Side-chain replacements in a nanobody against UPF0297 protein JR334_04870

The target is the UPF0297 protein JR334_04870, and the nanobody (VHH) is modelled against a mostly helical site on it that is rich in glutamate.

Target sequence: MPEEFESTMQFSSEELQEEKVREVIKQVFEALEEKGYSPANQLVGYLLSGDPAYITSYNNARTIISTLERDEIVKVLLNSYLRTKTASE

Starting nanobody: QVQLVETGGGLVQPGGSLRLSCTASGFTVIDYDMDWVRQAPGKGLEWLSSIWKNSDITTYADSVKGRFTISRDNAKNTLYLQMNSLQPDDTAVYFCARFHSYSNDGGKDYWGQGTQVTVSS

The site spans two stretches of the target. One runs from M9 to E30 and includes hydrophobic L16 among polar residues such as S13, E14, Q17 and K20. The other runs from T63 to V76 and includes T67 and the acidic E69, D71 and E72. The nanobody meets them with CDR2, CDR3, a little of CDR1 and several framework residues. The structures and binding effects below are computed predictions, presumably reasonable guesses, and none has been measured.

Every replacement is in the nanobody. Each mutant is made from and compared with the working design, meaning the best one so far.

1. W52A+Y102L changes two aromatic residues: W52 in CDR2 lies against target K20, V24, T67 and L68, while Y102 in CDR3 touches target E14, E18, E72, K75 and V76 and hydrogen-bonds to E18. The mutant is expected to be a much stronger binder and becomes the working design. A52 retains only T67, and L102 rests on E14, Q17 and E72, with backbone hydrogen bonds to E72 and K75. Smaller side chains may let the loops settle better, but neither replacement can be credited alone.

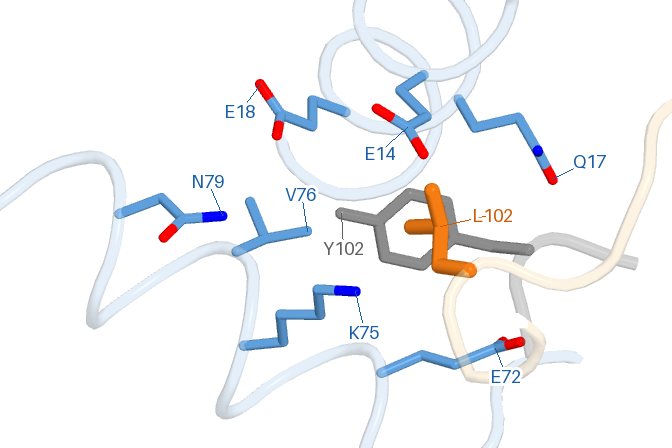
Y102L, with the old side chain in gray, the new one in orange and target residues, including E14, Q17, E18, E72 and K75, in blue. Only one of the repeated predictions is pictured each time, with dashes for its possible hydrogen bonds; only those that persist from model to model count as bonds in the text.

2. D35G+L102F replaces D35 in CDR1, which only grazes target K20, and the leucine lying on target E14, Q17 and E72. The pair is expected to reduce affinity. The nanobody shifts, G35 has no steady partner, and F102 meets Q17, E72 and K75 without the backbone hydrogen bonds. Either glycine's flexibility or the ring's bulk could be responsible.

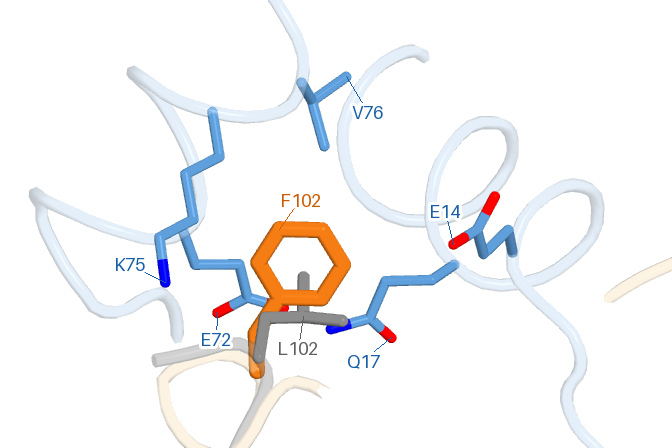
L102F with target E14, Q17, E72, K75 and V76.

3. I57W puts tryptophan in CDR2 where isoleucine contacts target T63 and T67. A much weaker binder is expected. The complex cannot be placed reliably, so there are no new contacts to interpret. Possibly the indole is too large for the space beside the threonines.

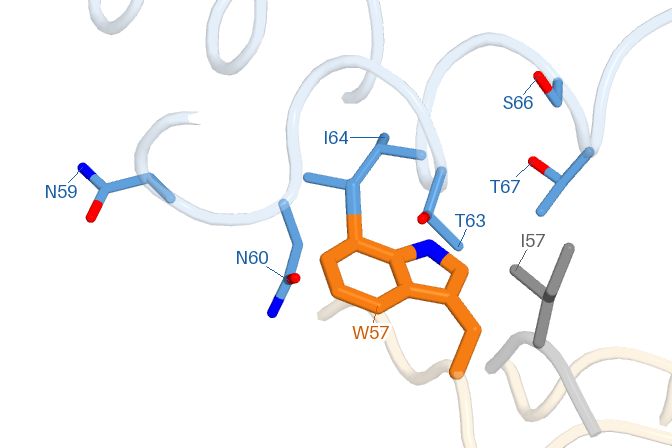
I57W with target residues including T63, I64, S66 and T67.

4. L102K adds a positive charge where leucine touches target E14, Q17 and E72. Expected affinity is about the same, and leucine stays. In a shifted pose, K102 lies against target E69, and binder S101 loses its hydrogen bond to E72. A flexible cation near an acidic surface may make up for the lost contacts.

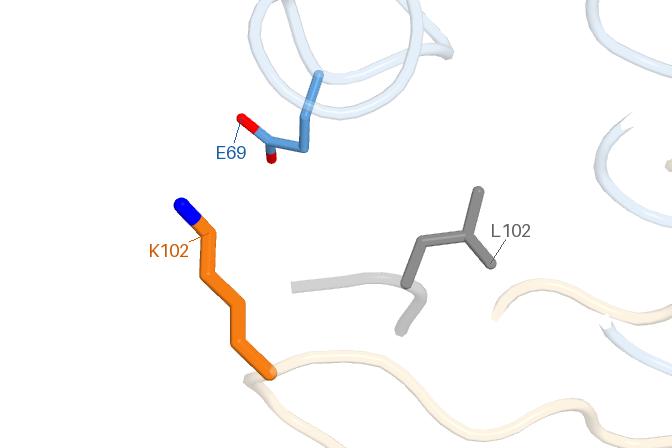
L102K with target E69, the old binder overlaid on the new pose.

5. F99S+D109N alters two CDR3 residues: F99 covers target S13, L16 and Q17, and D109 hydrogen-bonds to S13. This mutant is expected to be a weaker binder. The pose moves, leaving S99 just brushing target K20, while N109 still reaches S13 and bonds to it through the backbone. Lost hydrophobic cover over L16 is a plausible cause, although the two effects are not separated.

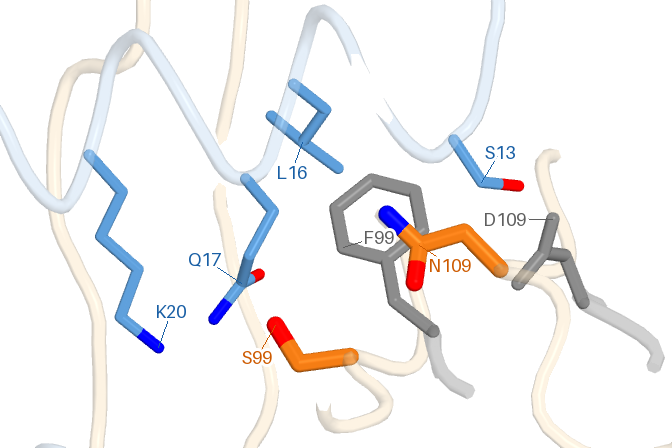
F99S+D109N with target S13, L16, Q17 and K20.

6. I57Q swaps the isoleucine on target T63 and T67 for a polar amide. It is expected to reduce affinity sharply. Q57 keeps T63, but both it and binder A52 lose T67. The threonine methyl groups probably prefer a compact nonpolar neighbor.

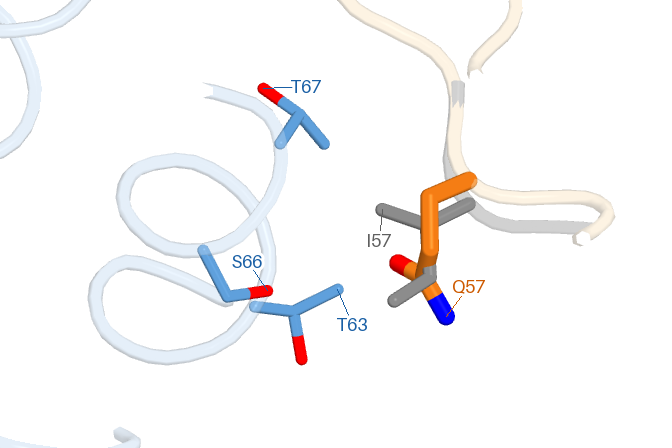
I57Q with target T63, S66 and T67.

7. A52K lengthens the small CDR2 residue that touches target T67. The replacement is expected to enhance affinity and joins the working design. K52 keeps that contact and adds a hydrogen bond to the T67 backbone. Lysine's slender chain apparently lies along the threonine while bringing a donor to its carbonyl.

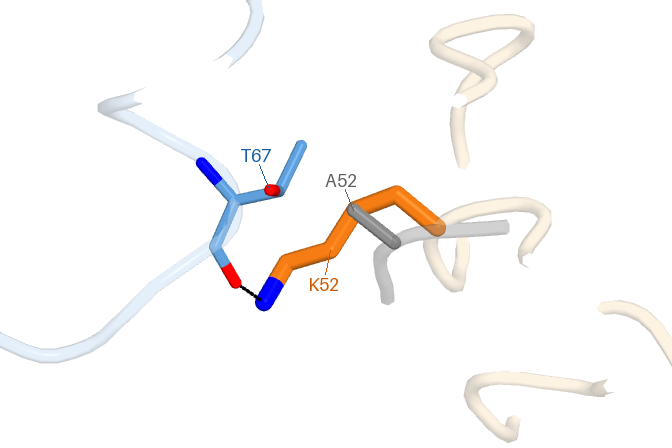
A52K with target T67.

8. F99L trades the ring over target S13, L16 and Q17 for an aliphatic side chain. Affinity is expected to be essentially unchanged, so the working design keeps F99. L99 contacts L16 and Q17, and binder L102 picks up target E18. Leucine seems to cover L16 about as well as phenylalanine does.

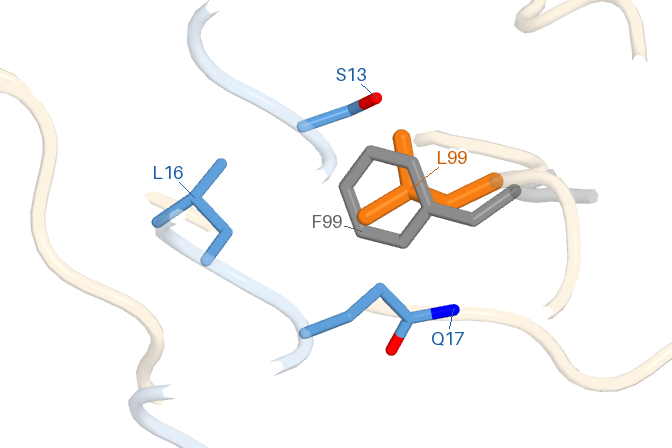
F99L with target S13, L16 and Q17.

9. D35A+L102Y replaces the aspartate, now salt-bridged to target K20, and the leucine on target E14, Q17 and E72. The result is expected to be a far weaker binder. The nanobody moves, A35 has no lasting contact, and Y102 only skims target D71, with the backbone bonds to E72 and K75 gone. A poorly fitting ring at 102 would agree with mutants 1 and 2, but D35A may contribute.

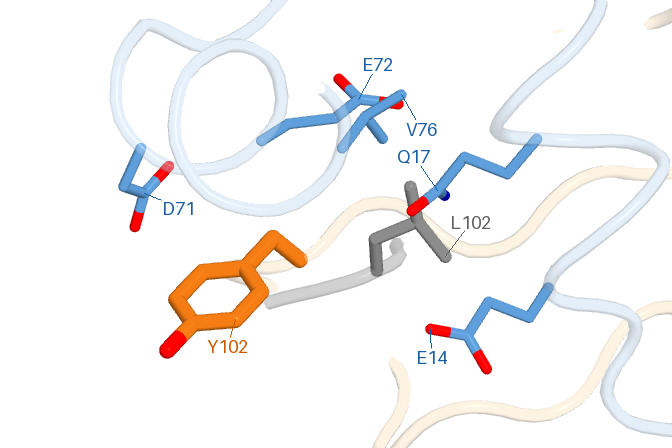
L102Y with target E14, Q17, D71, E72 and V76.

10. F99L+D105P changes the phenylalanine on target S13, L16 and Q17 along with a CDR3 aspartate that has no steady target contact. This mutant is expected to be a stronger binder, and both replacements are carried forward. L99 touches S13 and L16, P105 barely reaches target E14, and binder H100 now leans on E14 and hydrogen-bonds to it. Since F99L alone is neutral, D105P appears to make the difference, at least alongside L99. Proline may stiffen the loop, and it also removes a negative charge near E14.

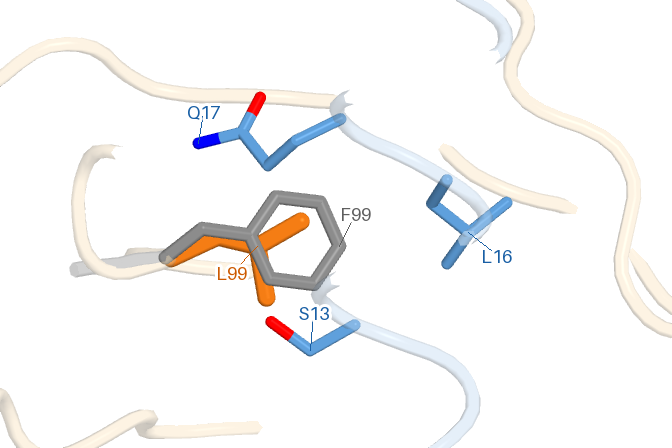
F99L with target S13, L16 and Q17.

11. L99H places an imidazole where leucine meets target S13 and L16. It is expected to reduce affinity greatly. H99 holds S13 but not L16, and binder H100 loses its hydrogen bond to target E14. Phenylalanine is tolerated here, so polarity is a likelier problem than ring size.

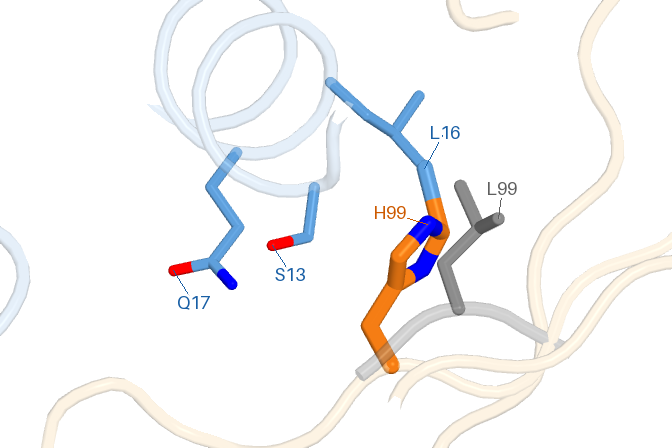
L99H with target S13, L16 and Q17.

12. K52D+D109E reverses the charge of the lysine bonded to the target's T67 backbone and lengthens the aspartate bonded to target S13. Together they are expected to give a much weaker binder. E109 preserves its hydrogen bond, whereas D52 touches T67 without one. Suspicion falls on K52D, since a carboxylate cannot donate to a carbonyl, but it is not tested alone.

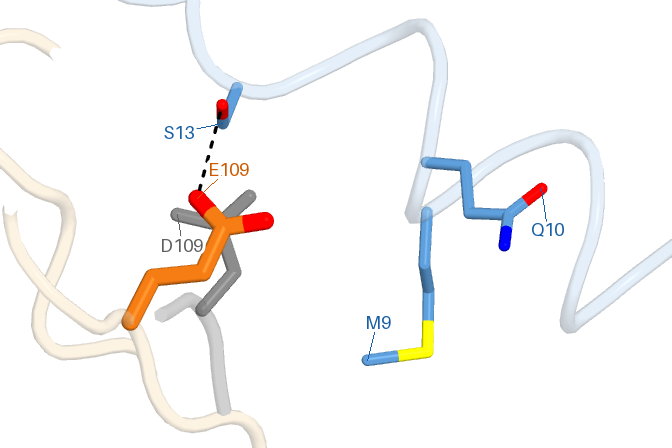
D109E with target M9, Q10 and S13.

13. D35L exchanges the salt-bridge partner of target K20 for a hydrophobic residue of similar shape. No appreciable change in affinity is expected, and D35 stays. L35 makes only glancing contact with target Q17. The bridge may contribute little overall, since pairing charges also costs them some hydration.

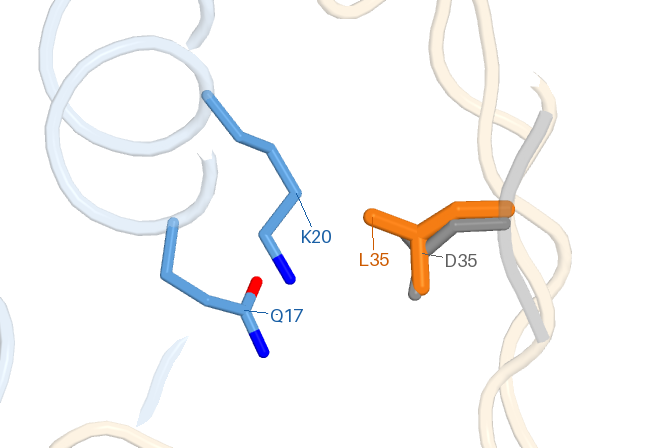
D35L with target Q17 and K20.

14. L99K+S103I replaces the leucine on target S13 and L16 and the CDR3 serine that hydrogen-bonds to target D71. This combination is expected to reduce affinity substantially. K99 still touches L16 and bonds to target Q17, I103 lies against D71 and E72, and binder H100 leaves target E14. A charge beside hydrophobic L16 and a nonpolar group beside carboxylates are both plausible mismatches.

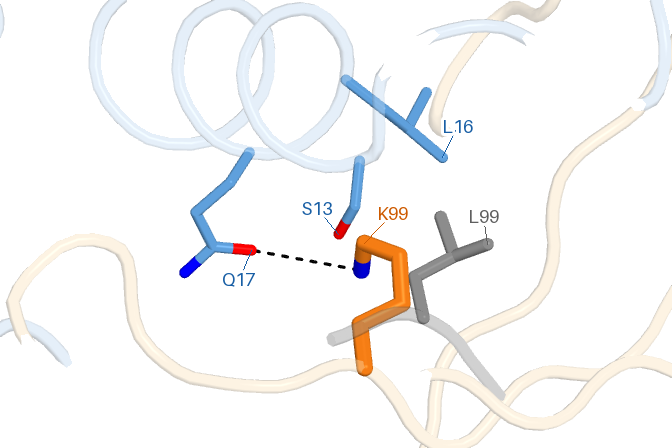
L99K with target S13, L16 and Q17.

15. L99F+L102F turns two leucines aromatic, the first on target S13 and L16, the second on target E14, Q17, E18 and E72. A weaker binder is expected. F99 adds Q17, while F102 sits on D71, E72 and K75 without its backbone bonds, and binder H100 loses its bonds to E14 and Q17. Mutant 8 makes L102F the likelier cause, though that comparison is in a design without P105.

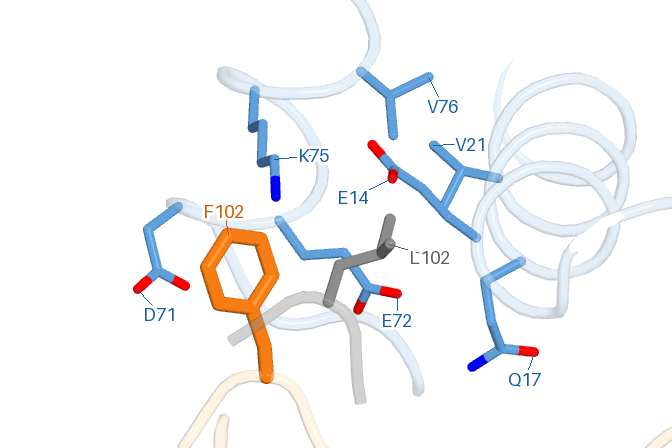
L102F with target residues including E14, Q17, D71, E72 and K75.

16. D35Q substitutes a neutral amide for the aspartate paired with target K20. The mutant is expected to bind about equally well and is not carried forward. Q35 has no consistent target contact, which again suggests that the salt bridge is dispensable.

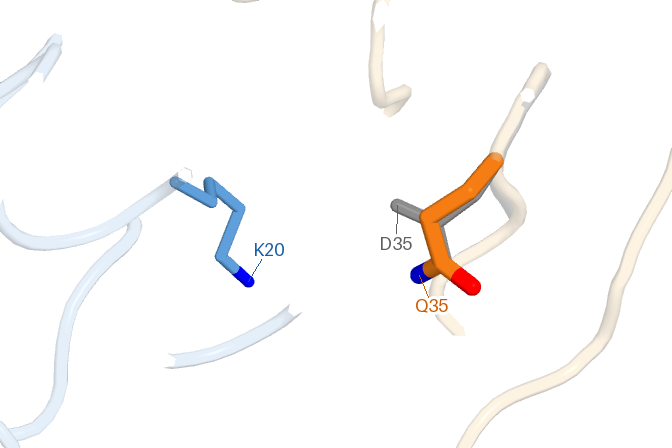
D35Q with target K20.

17. I57D introduces a short acid where isoleucine lies on target T63 and T67. It is expected to be a far weaker binder. D57 keeps only T63, and binder K52 gives up the T67 backbone for a salt bridge with target E69. As with glutamine, losing nonpolar contact with T67 is the likely cost, and the new charge pair does not appear to repay it.

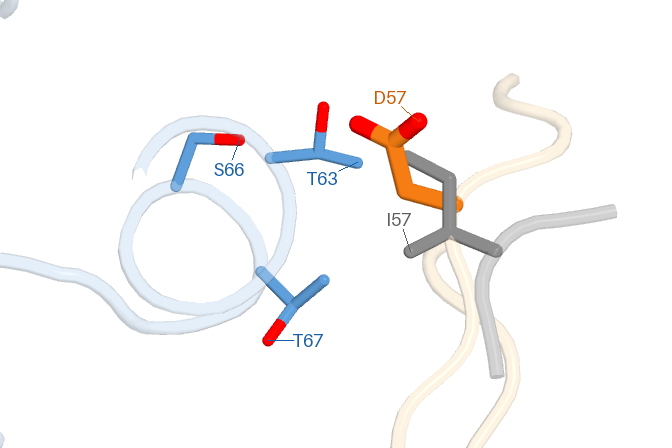
I57D with target T63, S66 and T67.

18. L102I+D109G moves the branch point of the leucine on target E14, Q17, E18 and E72 and removes the side chain bonded to target S13. These replacements are expected to reduce affinity. I102 keeps the backbone bond to E72 but not to K75, G109 scarcely meets S13, and binder H100 and S101 lose their bonds to E14, Q17 and E72. Either the branching or glycine's freedom could unsettle CDR3.

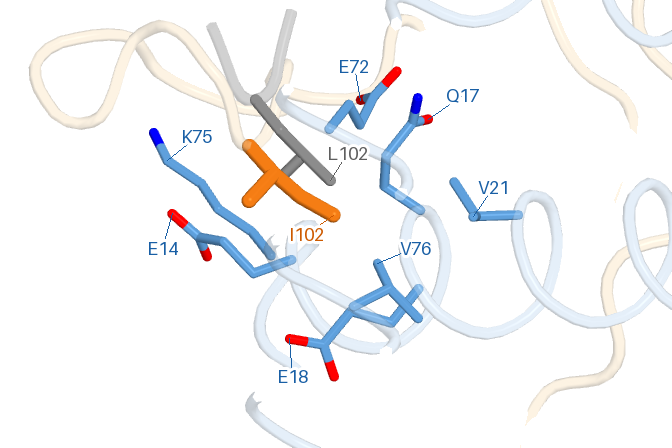
L102I with target residues including E14, Q17, E18, E72 and K75.

19. G106S adds a side chain to a CDR3 glycine that has no steady contact with the target. The mutant is expected to be a weaker binder. S106 finds no steady partner either, and the contacts do not explain the result. Glycine may permit a backbone turn that serine disfavors.

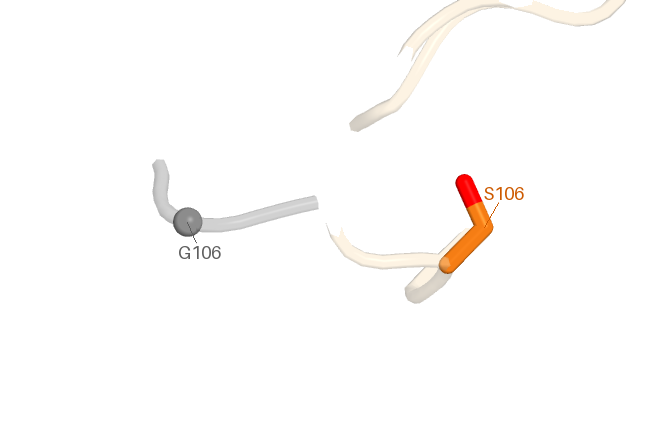
G106S, the old binder overlaid on the new pose, with no target residue near enough to draw.

The best design overall is mutant 10, which differs from the start by W52K+F99L+Y102L+D105P. It is expected to be a much stronger binder than the starting nanobody, and its interface is predicted with confidence.

Final nanobody: QVQLVETGGGLVQPGGSLRLSCTASGFTVIDYDMDWVRQAPGKGLEWLSSIKKNSDITTYADSVKGRFTISRDNAKNTLYLQMNSLQPDDTAVYFCARLHSLSNPGGKDYWGQGTQVTVSS

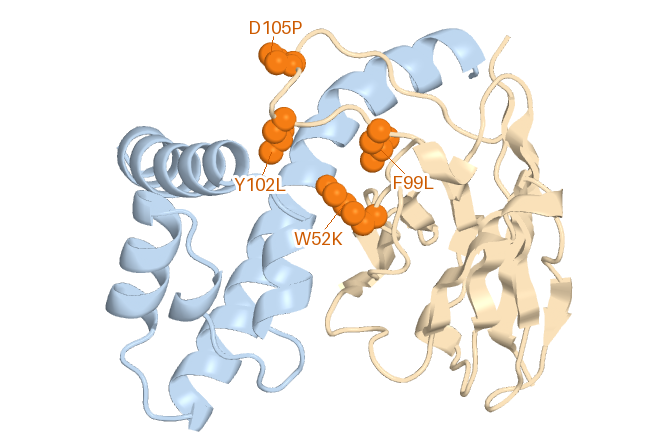
The whole final complex, with the target in pale blue, the binder in pale orange and the side chains that differ from the start as orange spheres.

For this target, the predictions favor hydrophobic cover in two places. Target L16 is met by binder V37, L45, W111 and position 99, where leucine or phenylalanine serves. Histidine at 99 is strongly disfavored, and serine and lysine appear only in double mutants predicted to bind more weakly. At target T63 and T67, the favored partner is binder I57, with tryptophan, glutamine and aspartate all costly. Nearby, binder position 52 does best with lysine, which can donate a hydrogen bond to the T67 backbone.

Along the acidic surface, the predictions favor a CDR3 that lets H100, S101, the L102 backbone and S103 hydrogen-bond to target residues including E14, D71 and E72. Leucine suits position 102 and lysine is tolerated, while aromatic rings look best avoided, though that evidence comes from double mutants. Proline at 105 and glycine at 106 are preferred despite having little direct contact, probably for the sake of loop shape. Binder position 35 is more forgiving, accepting leucine or glutamine with no expected loss of affinity even though the salt bridge to target K20 disappears.